# Tuning a minibinder against Holliday junction resolvase

The binder covers a surface of Holliday junction resolvase built around an exposed beta-strand edge, with aromatic side chains, a helix and a loop alongside. The starting 87-residue minibinder meets it with a helix, a long loop and strands of its own. All structures and binding outcomes here are computed predictions, never measured in an assay.

Target: MPDAVNPSIGAKAPPPFVSFFVPGKSAPQGSKRHVGRGHMVESSKDLKPWRSDVAVFAQQAMAGRPIYVETALAMELTFVLPRPLSLPKTKPTPPAIKKPDTDKLERAILDALTHVVYDDDSRVIDLHGRKRTAEIGETPGVSIFIAPATEWNWR

Starting binder: MSREERRARKMARYAERYGSPFTGLHYPESVRGPVVVVGDSIVIRLRSGEKIVLTAENVDEVIEKTEDPELRELIKKLREVIREVFQ

The two are predicted to dock like this:
Amino acid sequence: MPDAVNPSIGAKAPPPFVSFFVPGKSAPQGSKRHVGRGHMVESSKDLKPWRSDVAVFAQQAMAGRPIYVETALAMELTFVLPRPLSLPKTKPTPPAIKKPDTDKLERAILDALTHVVYDDDSRVIDLHGRKRTAEIGETPGVSIFIAPATEWNWR
Amino acid sequence: MSREERRARKMARYAERYGSPFTGLHYPESVRGPVVVVGDSIVIRLRSGEKIVLTAENVDEVIEKTEDPELRELIKKLREVIREVFQ
């Protein structure tokens, strides 16, 4: 089949929205790189593979379309953290009140998406993040939704 | 309103009401990822390297042809998203 037209090339514009799920254990990112353990080595080992996965999945969601440039964006993130292995399956799912901190999880995503979805994470003017513990049978990971910010979206 | 714009609003409304269409699901090990929206489609990438493209027009046929029970259940759940957002 001729591929004279890659759908992304033919579109000539960023997607109207971006939505995807990255399975895995979300890793936090801190400004000093001491997040999680207080020592750098283990946090660095988990973070880079996680950010790489996020970037790869985002790239596939973009499908070769141009990234957002100087565009106000809204971003919605839902982190589904692994259910503790020690917790019996019959127990209610607990709230995710332990580390990692939500803002550090968000930082990892914002950085992973730079030059993949947008030119600068400063474009994100509304960020809604939440974290919760996975339900029985639910795959942990992060759900990512990004769209241009509009007056309707902010009301 | 354009088709793309209408779809974006439907997806945003879905996410606001129900959360992400992609959380709350079981992803079998055969699904490597990503599970993403591309245009009017939901795309699933398998660990084998194969891609499954789900549309409003084909999703019932894909379900019928899918032999792996866990993958079939995932696609059935994604069908509800397709019916609500892409129609």

Each trial makes one or two swaps in the parent sequence, the best binder so far, and is compared with it.

## The binder's loop and first helix

Trial 1. Loop residue F22 lies against target S19, F20 and F21, while Y27 touches target F21 and T139. What is the predicted impact of F22V/Y27N?

Result: Strongly negative. The model finds no reliable placement for the binder. Losing two rings probably strips cover from target F21, though neither swap can be blamed alone.

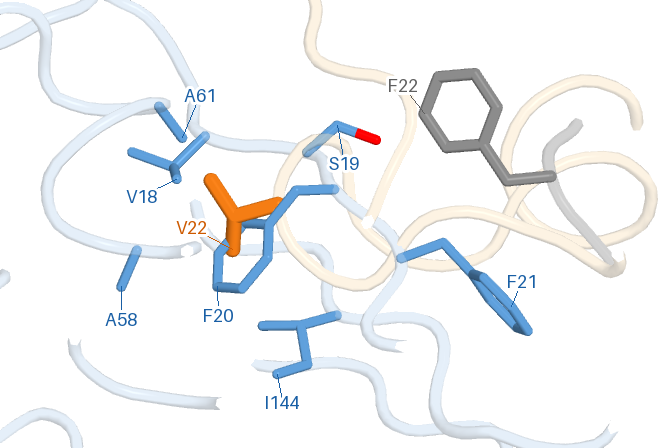
F22V overlaid on the parent's pose near target S19, F20 and F21, with the old side chain gray, the new one orange and target residues blue. Here and below, any dashes link polar atoms that lie close in one sampled model; the discussion ignores those that don't recur across predictions.

Trial 2. In the same loop, L25 makes a backbone hydrogen bond with target T139. Does L25Q tend to improve or spoil binding?

Result: It is predicted to spoil it badly, leaving no convincing complex. Glutamine could make the same backbone bond, so the contacts do not explain this.

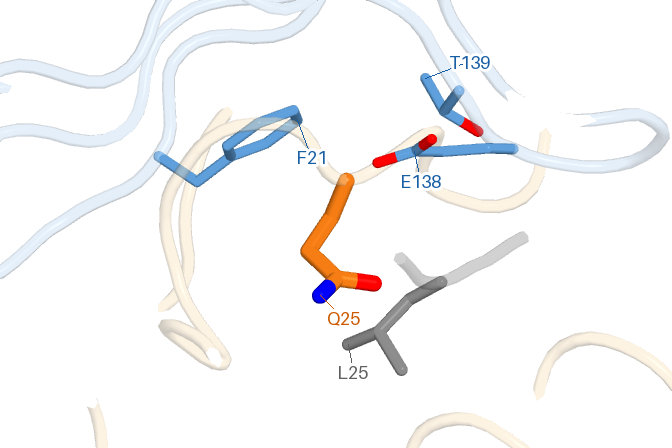
L25Q overlaid on the parent's pose near target F21, E138 and T139.

Trial 3. Helix residue R7 rests on target F17, and F22 on the target's edge strand. Does R7S/F22Y lose affinity?

Result: Yes, predicted affinity falls sharply, and the binder's position becomes uncertain. Serine may be too short to cover F17, or tyrosine's hydroxyl may fit poorly.

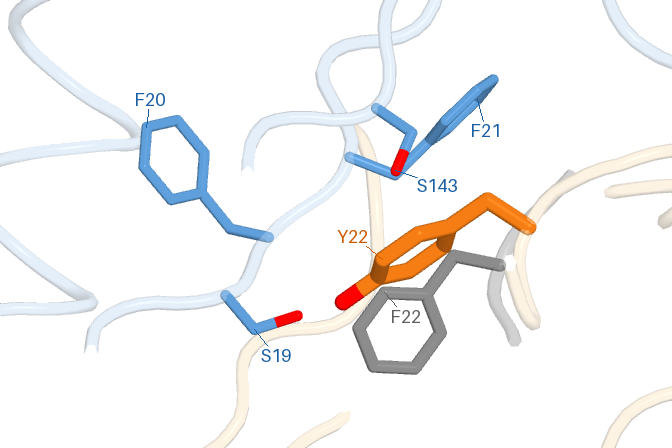
F22Y overlaid on the parent's pose near target S19, F20, F21 and S143.

Trial 4. E4, early in the helix, touches target P16. How does E4F affect binding?

Result: Very badly, the model suggests, and no dependable pose emerges. Rings often sit well against proline, so that contact offers no clear explanation.

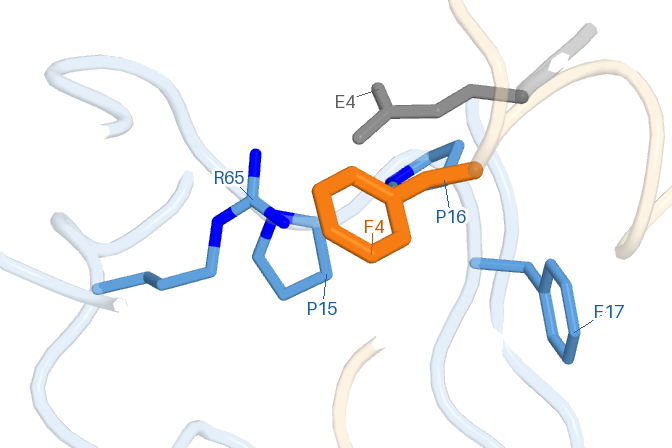
E4F overlaid on the parent's pose near target P15, P16, F17 and R65.

Trial 5. Helix residue A12 touches target F145. Y27 lies on target F21 and T139, hydrogen-bonding to T139 through its backbone. Does A12M/Y27F help or hurt?

Result: It helps predicted binding, and both swaps enter the parent sequence. M12 reaches target A147, E151 and W152, while F27 keeps tyrosine's contacts. Methionine's longer reach is a plausible reason, but this trial cannot divide the credit.

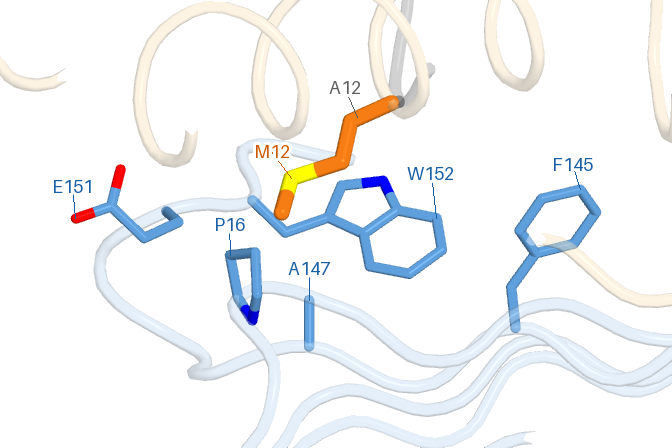
A12M beside target F145, A147, E151 and W152.

Trial 6. Loop residue T23 nestles against target F21, T78 and V80. Does T23G cost affinity?

Result: Yes, predicted affinity drops. Glycine only grazes target R132 and E138, and the binder shifts. Its G19 gains a backbone bond to target T78, but its helix loses contacts with target P16 and E151. Threonine probably both fills space and steadies the loop.

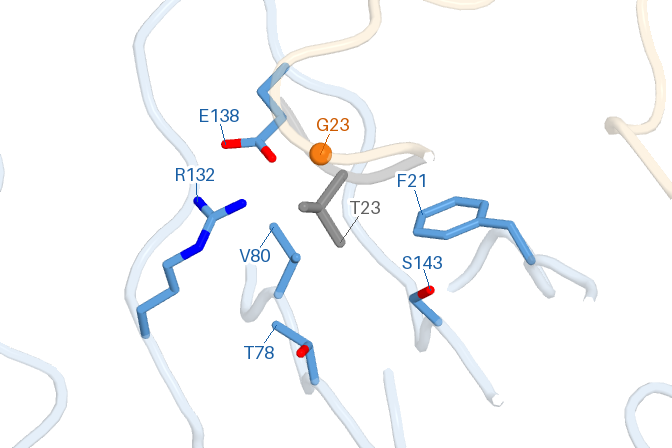
T23G near target F21, T78, V80, R132 and E138.

Trial 7. In the current parent, F22 sits against target F20 and F21. What is the impact of F22I?

Result: Strongly negative in the prediction, with no credible docking. Isoleucine is hydrophobic too, so the site seems to need phenylalanine's flat shape as well as its greasiness.

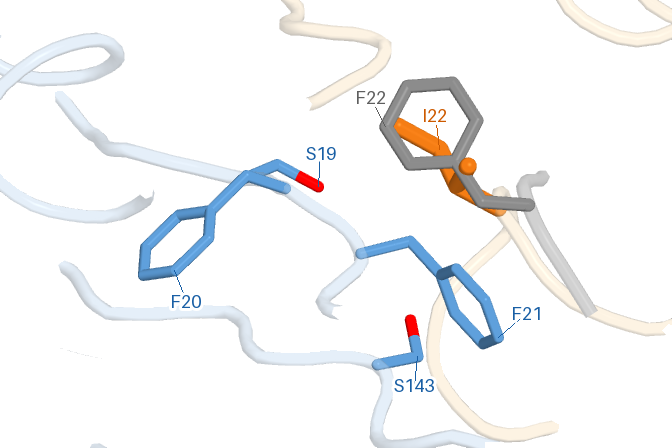
F22I near target S19, F20, F21 and S143.

## The strands and their neighbours

Trial 8. Loop residue S20 hydrogen-bonds to target S143. V37, in the first strand, pairs backbones with target S19 and touches target F17. Does S20I/V37F improve or spoil binding?

Result: It spoils predicted binding severely, and the model cannot settle on a complex. Isoleucine lacks serine's hydroxyl and phenylalanine may crowd the paired strands; either could be responsible.

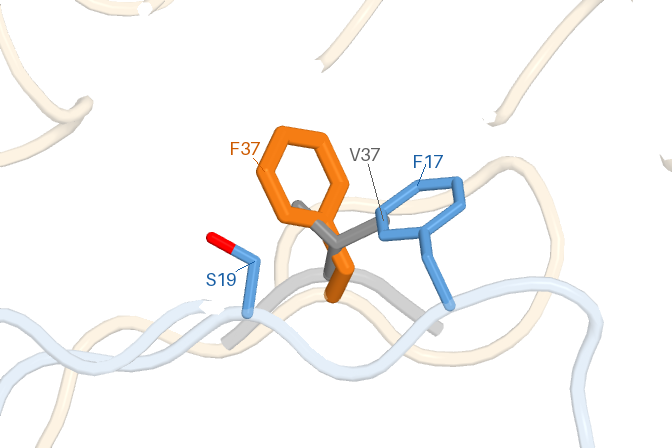
V37F near target F17 and S19.

Trial 9. M12 touches target A147, E151 and W152, while strand residue V35 pairs backbones with target F21. Does M12A/V35P lose affinity?

Result: Yes, the predicted loss is large, with no trustworthy pose. Proline has no backbone NH to offer a neighbouring strand, and alanine shortens the helix's reach. Both may contribute.

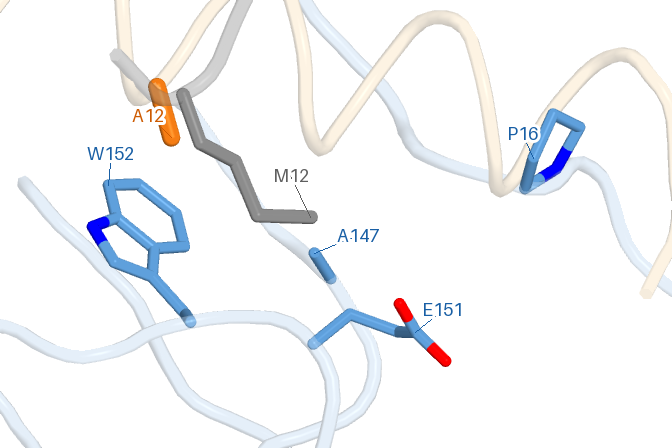
M12A overlaid on the parent's pose near target A147, E151 and W152.

Trial 10. R45, in the second strand, only brushes target Q60. How would R45Y affect binding?

Result: Positively, by the model's estimate, and Y45 joins the parent. Tyrosine rests against Q60, probably offering a firmer surface than flexible arginine. Binder S20 switches its hydrogen bond from target S143 to T78, binder P21 bonds to S143 through its backbone, and the helix loses contacts with target E151.

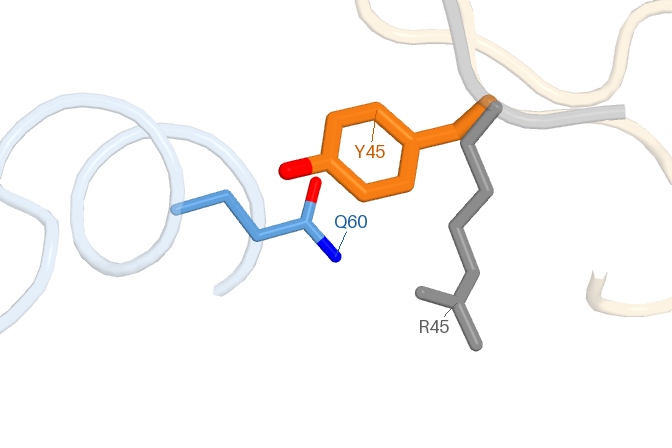
R45Y beside target Q60.

Trial 11. Y45 now leans on target Q60. Does removing its hydroxyl with Y45F help or hurt?

Result: It seems to do neither in the prediction, so Y45 stays. Phenylalanine also lies against Q60, suggesting that the ring is what counts.

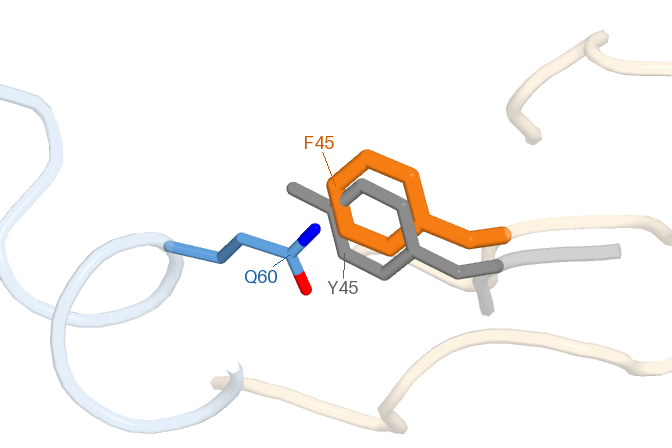
Y45F beside target Q60.

Trial 12. P34, in the first strand, touches F57 and Q60 on the target's helix. Does P34I lose affinity?

Result: No, it gains predicted affinity and is carried forward. I34 touches target F21 and pairs backbones with it, probably helped by the NH that proline lacks. The binder shifts, and the pairing slides by one residue: I34 and V36 take the roles of V35 and V37. In the helix, M12 reaches target F17 and A15 meets target F145 and W152, while E4 leaves target P16 and M11 leaves F145.

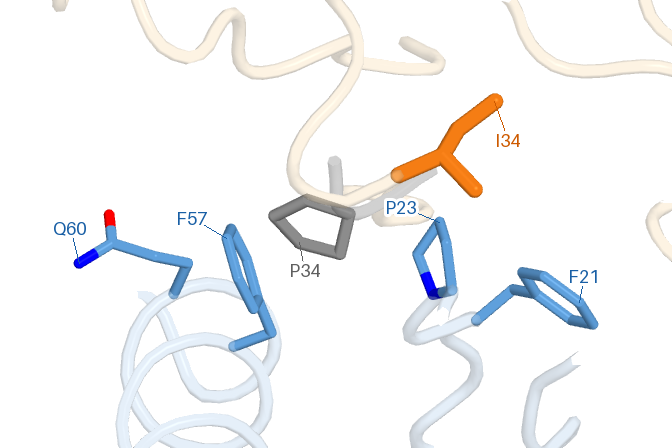
P34I near target F21, P23, F57 and Q60.

## The middle of the binder's helix

Trial 13. M12 now spans target F17, F145 and E151. What is the impact of M12A alone?

Result: Negative, most likely, with weaker modelled binding. Alanine keeps only F145. Binder A15 and E16 lose target W152, and binder E5 comes close to the like-charged target E151. Methionine's length appears to keep the helix seated.

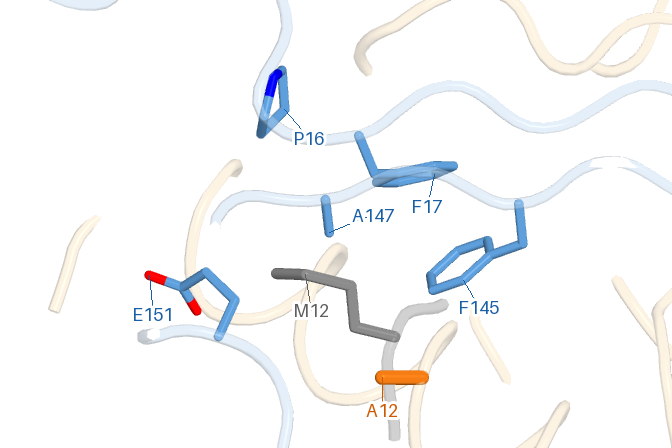
M12A near target F17, F145 and E151.

Trial 14. With M12 again lying across target F17, F145 and E151, does M12D improve or spoil binding?

Result: It is expected to spoil it badly. Aspartate hardly reaches F145, and binder A15 loses target F145 and W152. A short, negative side chain probably suits neither the aromatic rings nor the acidic E151, which would explain why it fares worse than alanine.

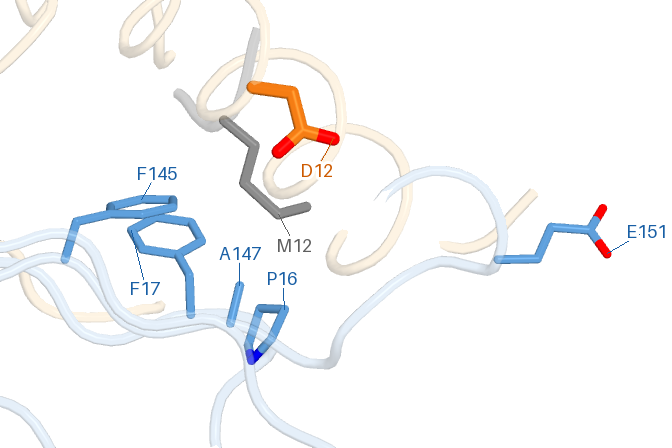
M12D near target F17, F145 and E151.

## The edge strand and its flanks

Trial 15. F22 touches target F20 and F21, and I34 pairs with and leans on F21. Does F22Y/I34Y lose affinity?

Result: Yes, a great deal of predicted affinity. Y22 adds a hydrogen bond to target S19 and Y34 keeps the pairing, but the binder shifts. M12 loses target F145, and binder E16 loses target W152 and N153. The added bulk may unseat the helix, though the swaps cannot be judged separately.

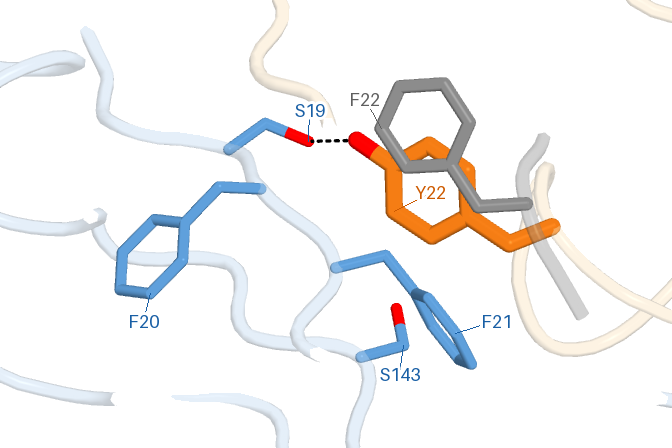
F22Y near target S19, F20, F21 and S143.

Trial 16. Helix residue R13 hydrogen-bonds to the backbone of target E151. How does R13M affect binding?

Result: Negligibly, as far as the model can tell, and R13 stays. Methionine makes no lasting target contact, so the lost bond appears to contribute little.

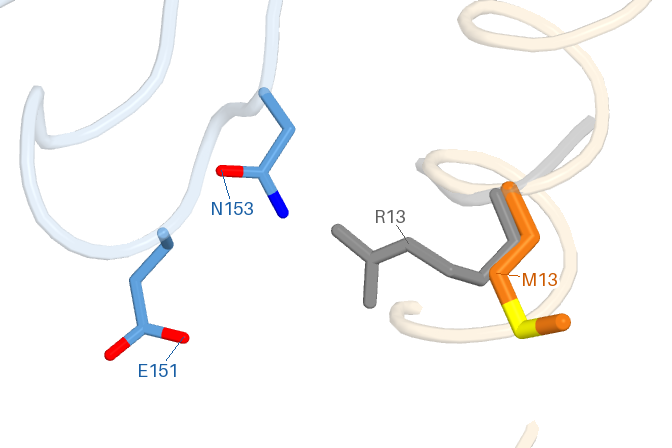
R13M near target E151 and N153.

Trial 17. R32, in the first strand, forms a salt bridge with target D53 and touches target F57. Does R32W help or hurt?

Result: Neither, it seems: predicted binding holds, and the parent keeps R32. Tryptophan hydrogen-bonds to D53 and lies against it and target V56 and F57, plausibly making up for the salt bridge.

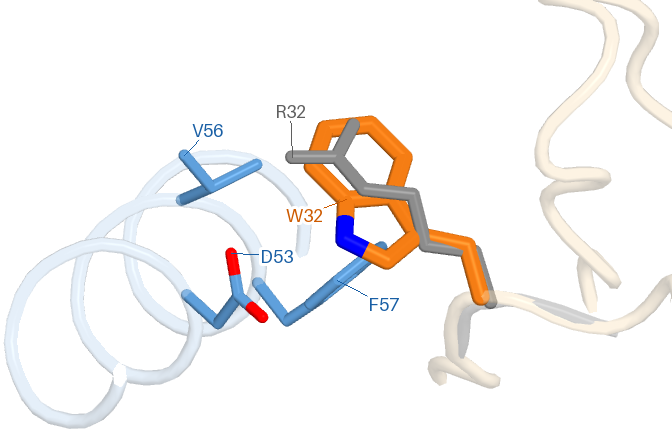
R32W beside target D53, V56 and F57.

## What this surface wants

The best design carries A12M/Y27F/P34I/R45Y. It is predicted to bind far better than the start, with a confidently modelled interface.

Final binder: MSREERRARKMMRYAERYGSPFTGLHFPESVRGIVVVVGDSIVIYLRSGEKIVLTAENVDEVIEKTEDPELRELIKKLREVIREVFQ

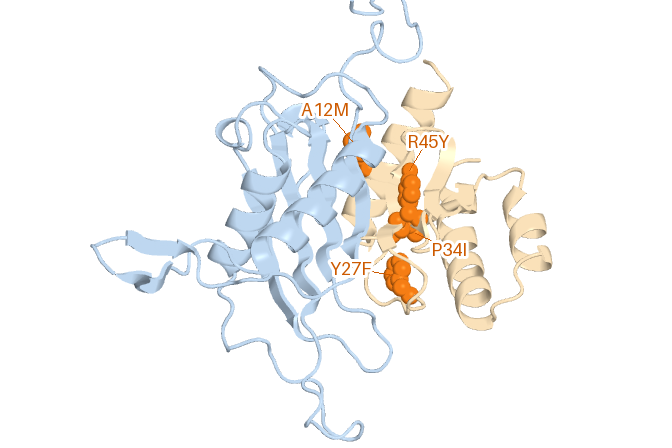
The final complex, with the target pale blue, the binder pale orange and side chains that differ from the start as orange spheres.

The predictions favor a binder strand paired with target S19 and F21, here through V36 and I34. Position 34 does better with isoleucine than proline, and valine at 35 covers target F20, F57 and A61.

In the binder's loop, they favor phenylalanine at 22 against target F20 and F21, threonine at 23 by target T78, and leucine at 25. An aromatic ring at 27 covers target F21 and T139. Every variant that replaces F22 fares far worse, although only isoleucine is tested alone.

The binder's helix does best with a long, nonpolar side chain at 12, bridging target F17 and F145. Position 45 favors an aromatic ring against target Q60. Positions 13 and 32 look more forgiving, accepting methionine and tryptophan respectively.

The predictions argue against a short or acidic residue at 12, glycine at 23, glutamine at 25 and phenylalanine at 4. Proline or extra bulk within the paired strand also looks risky, though that evidence comes from double swaps.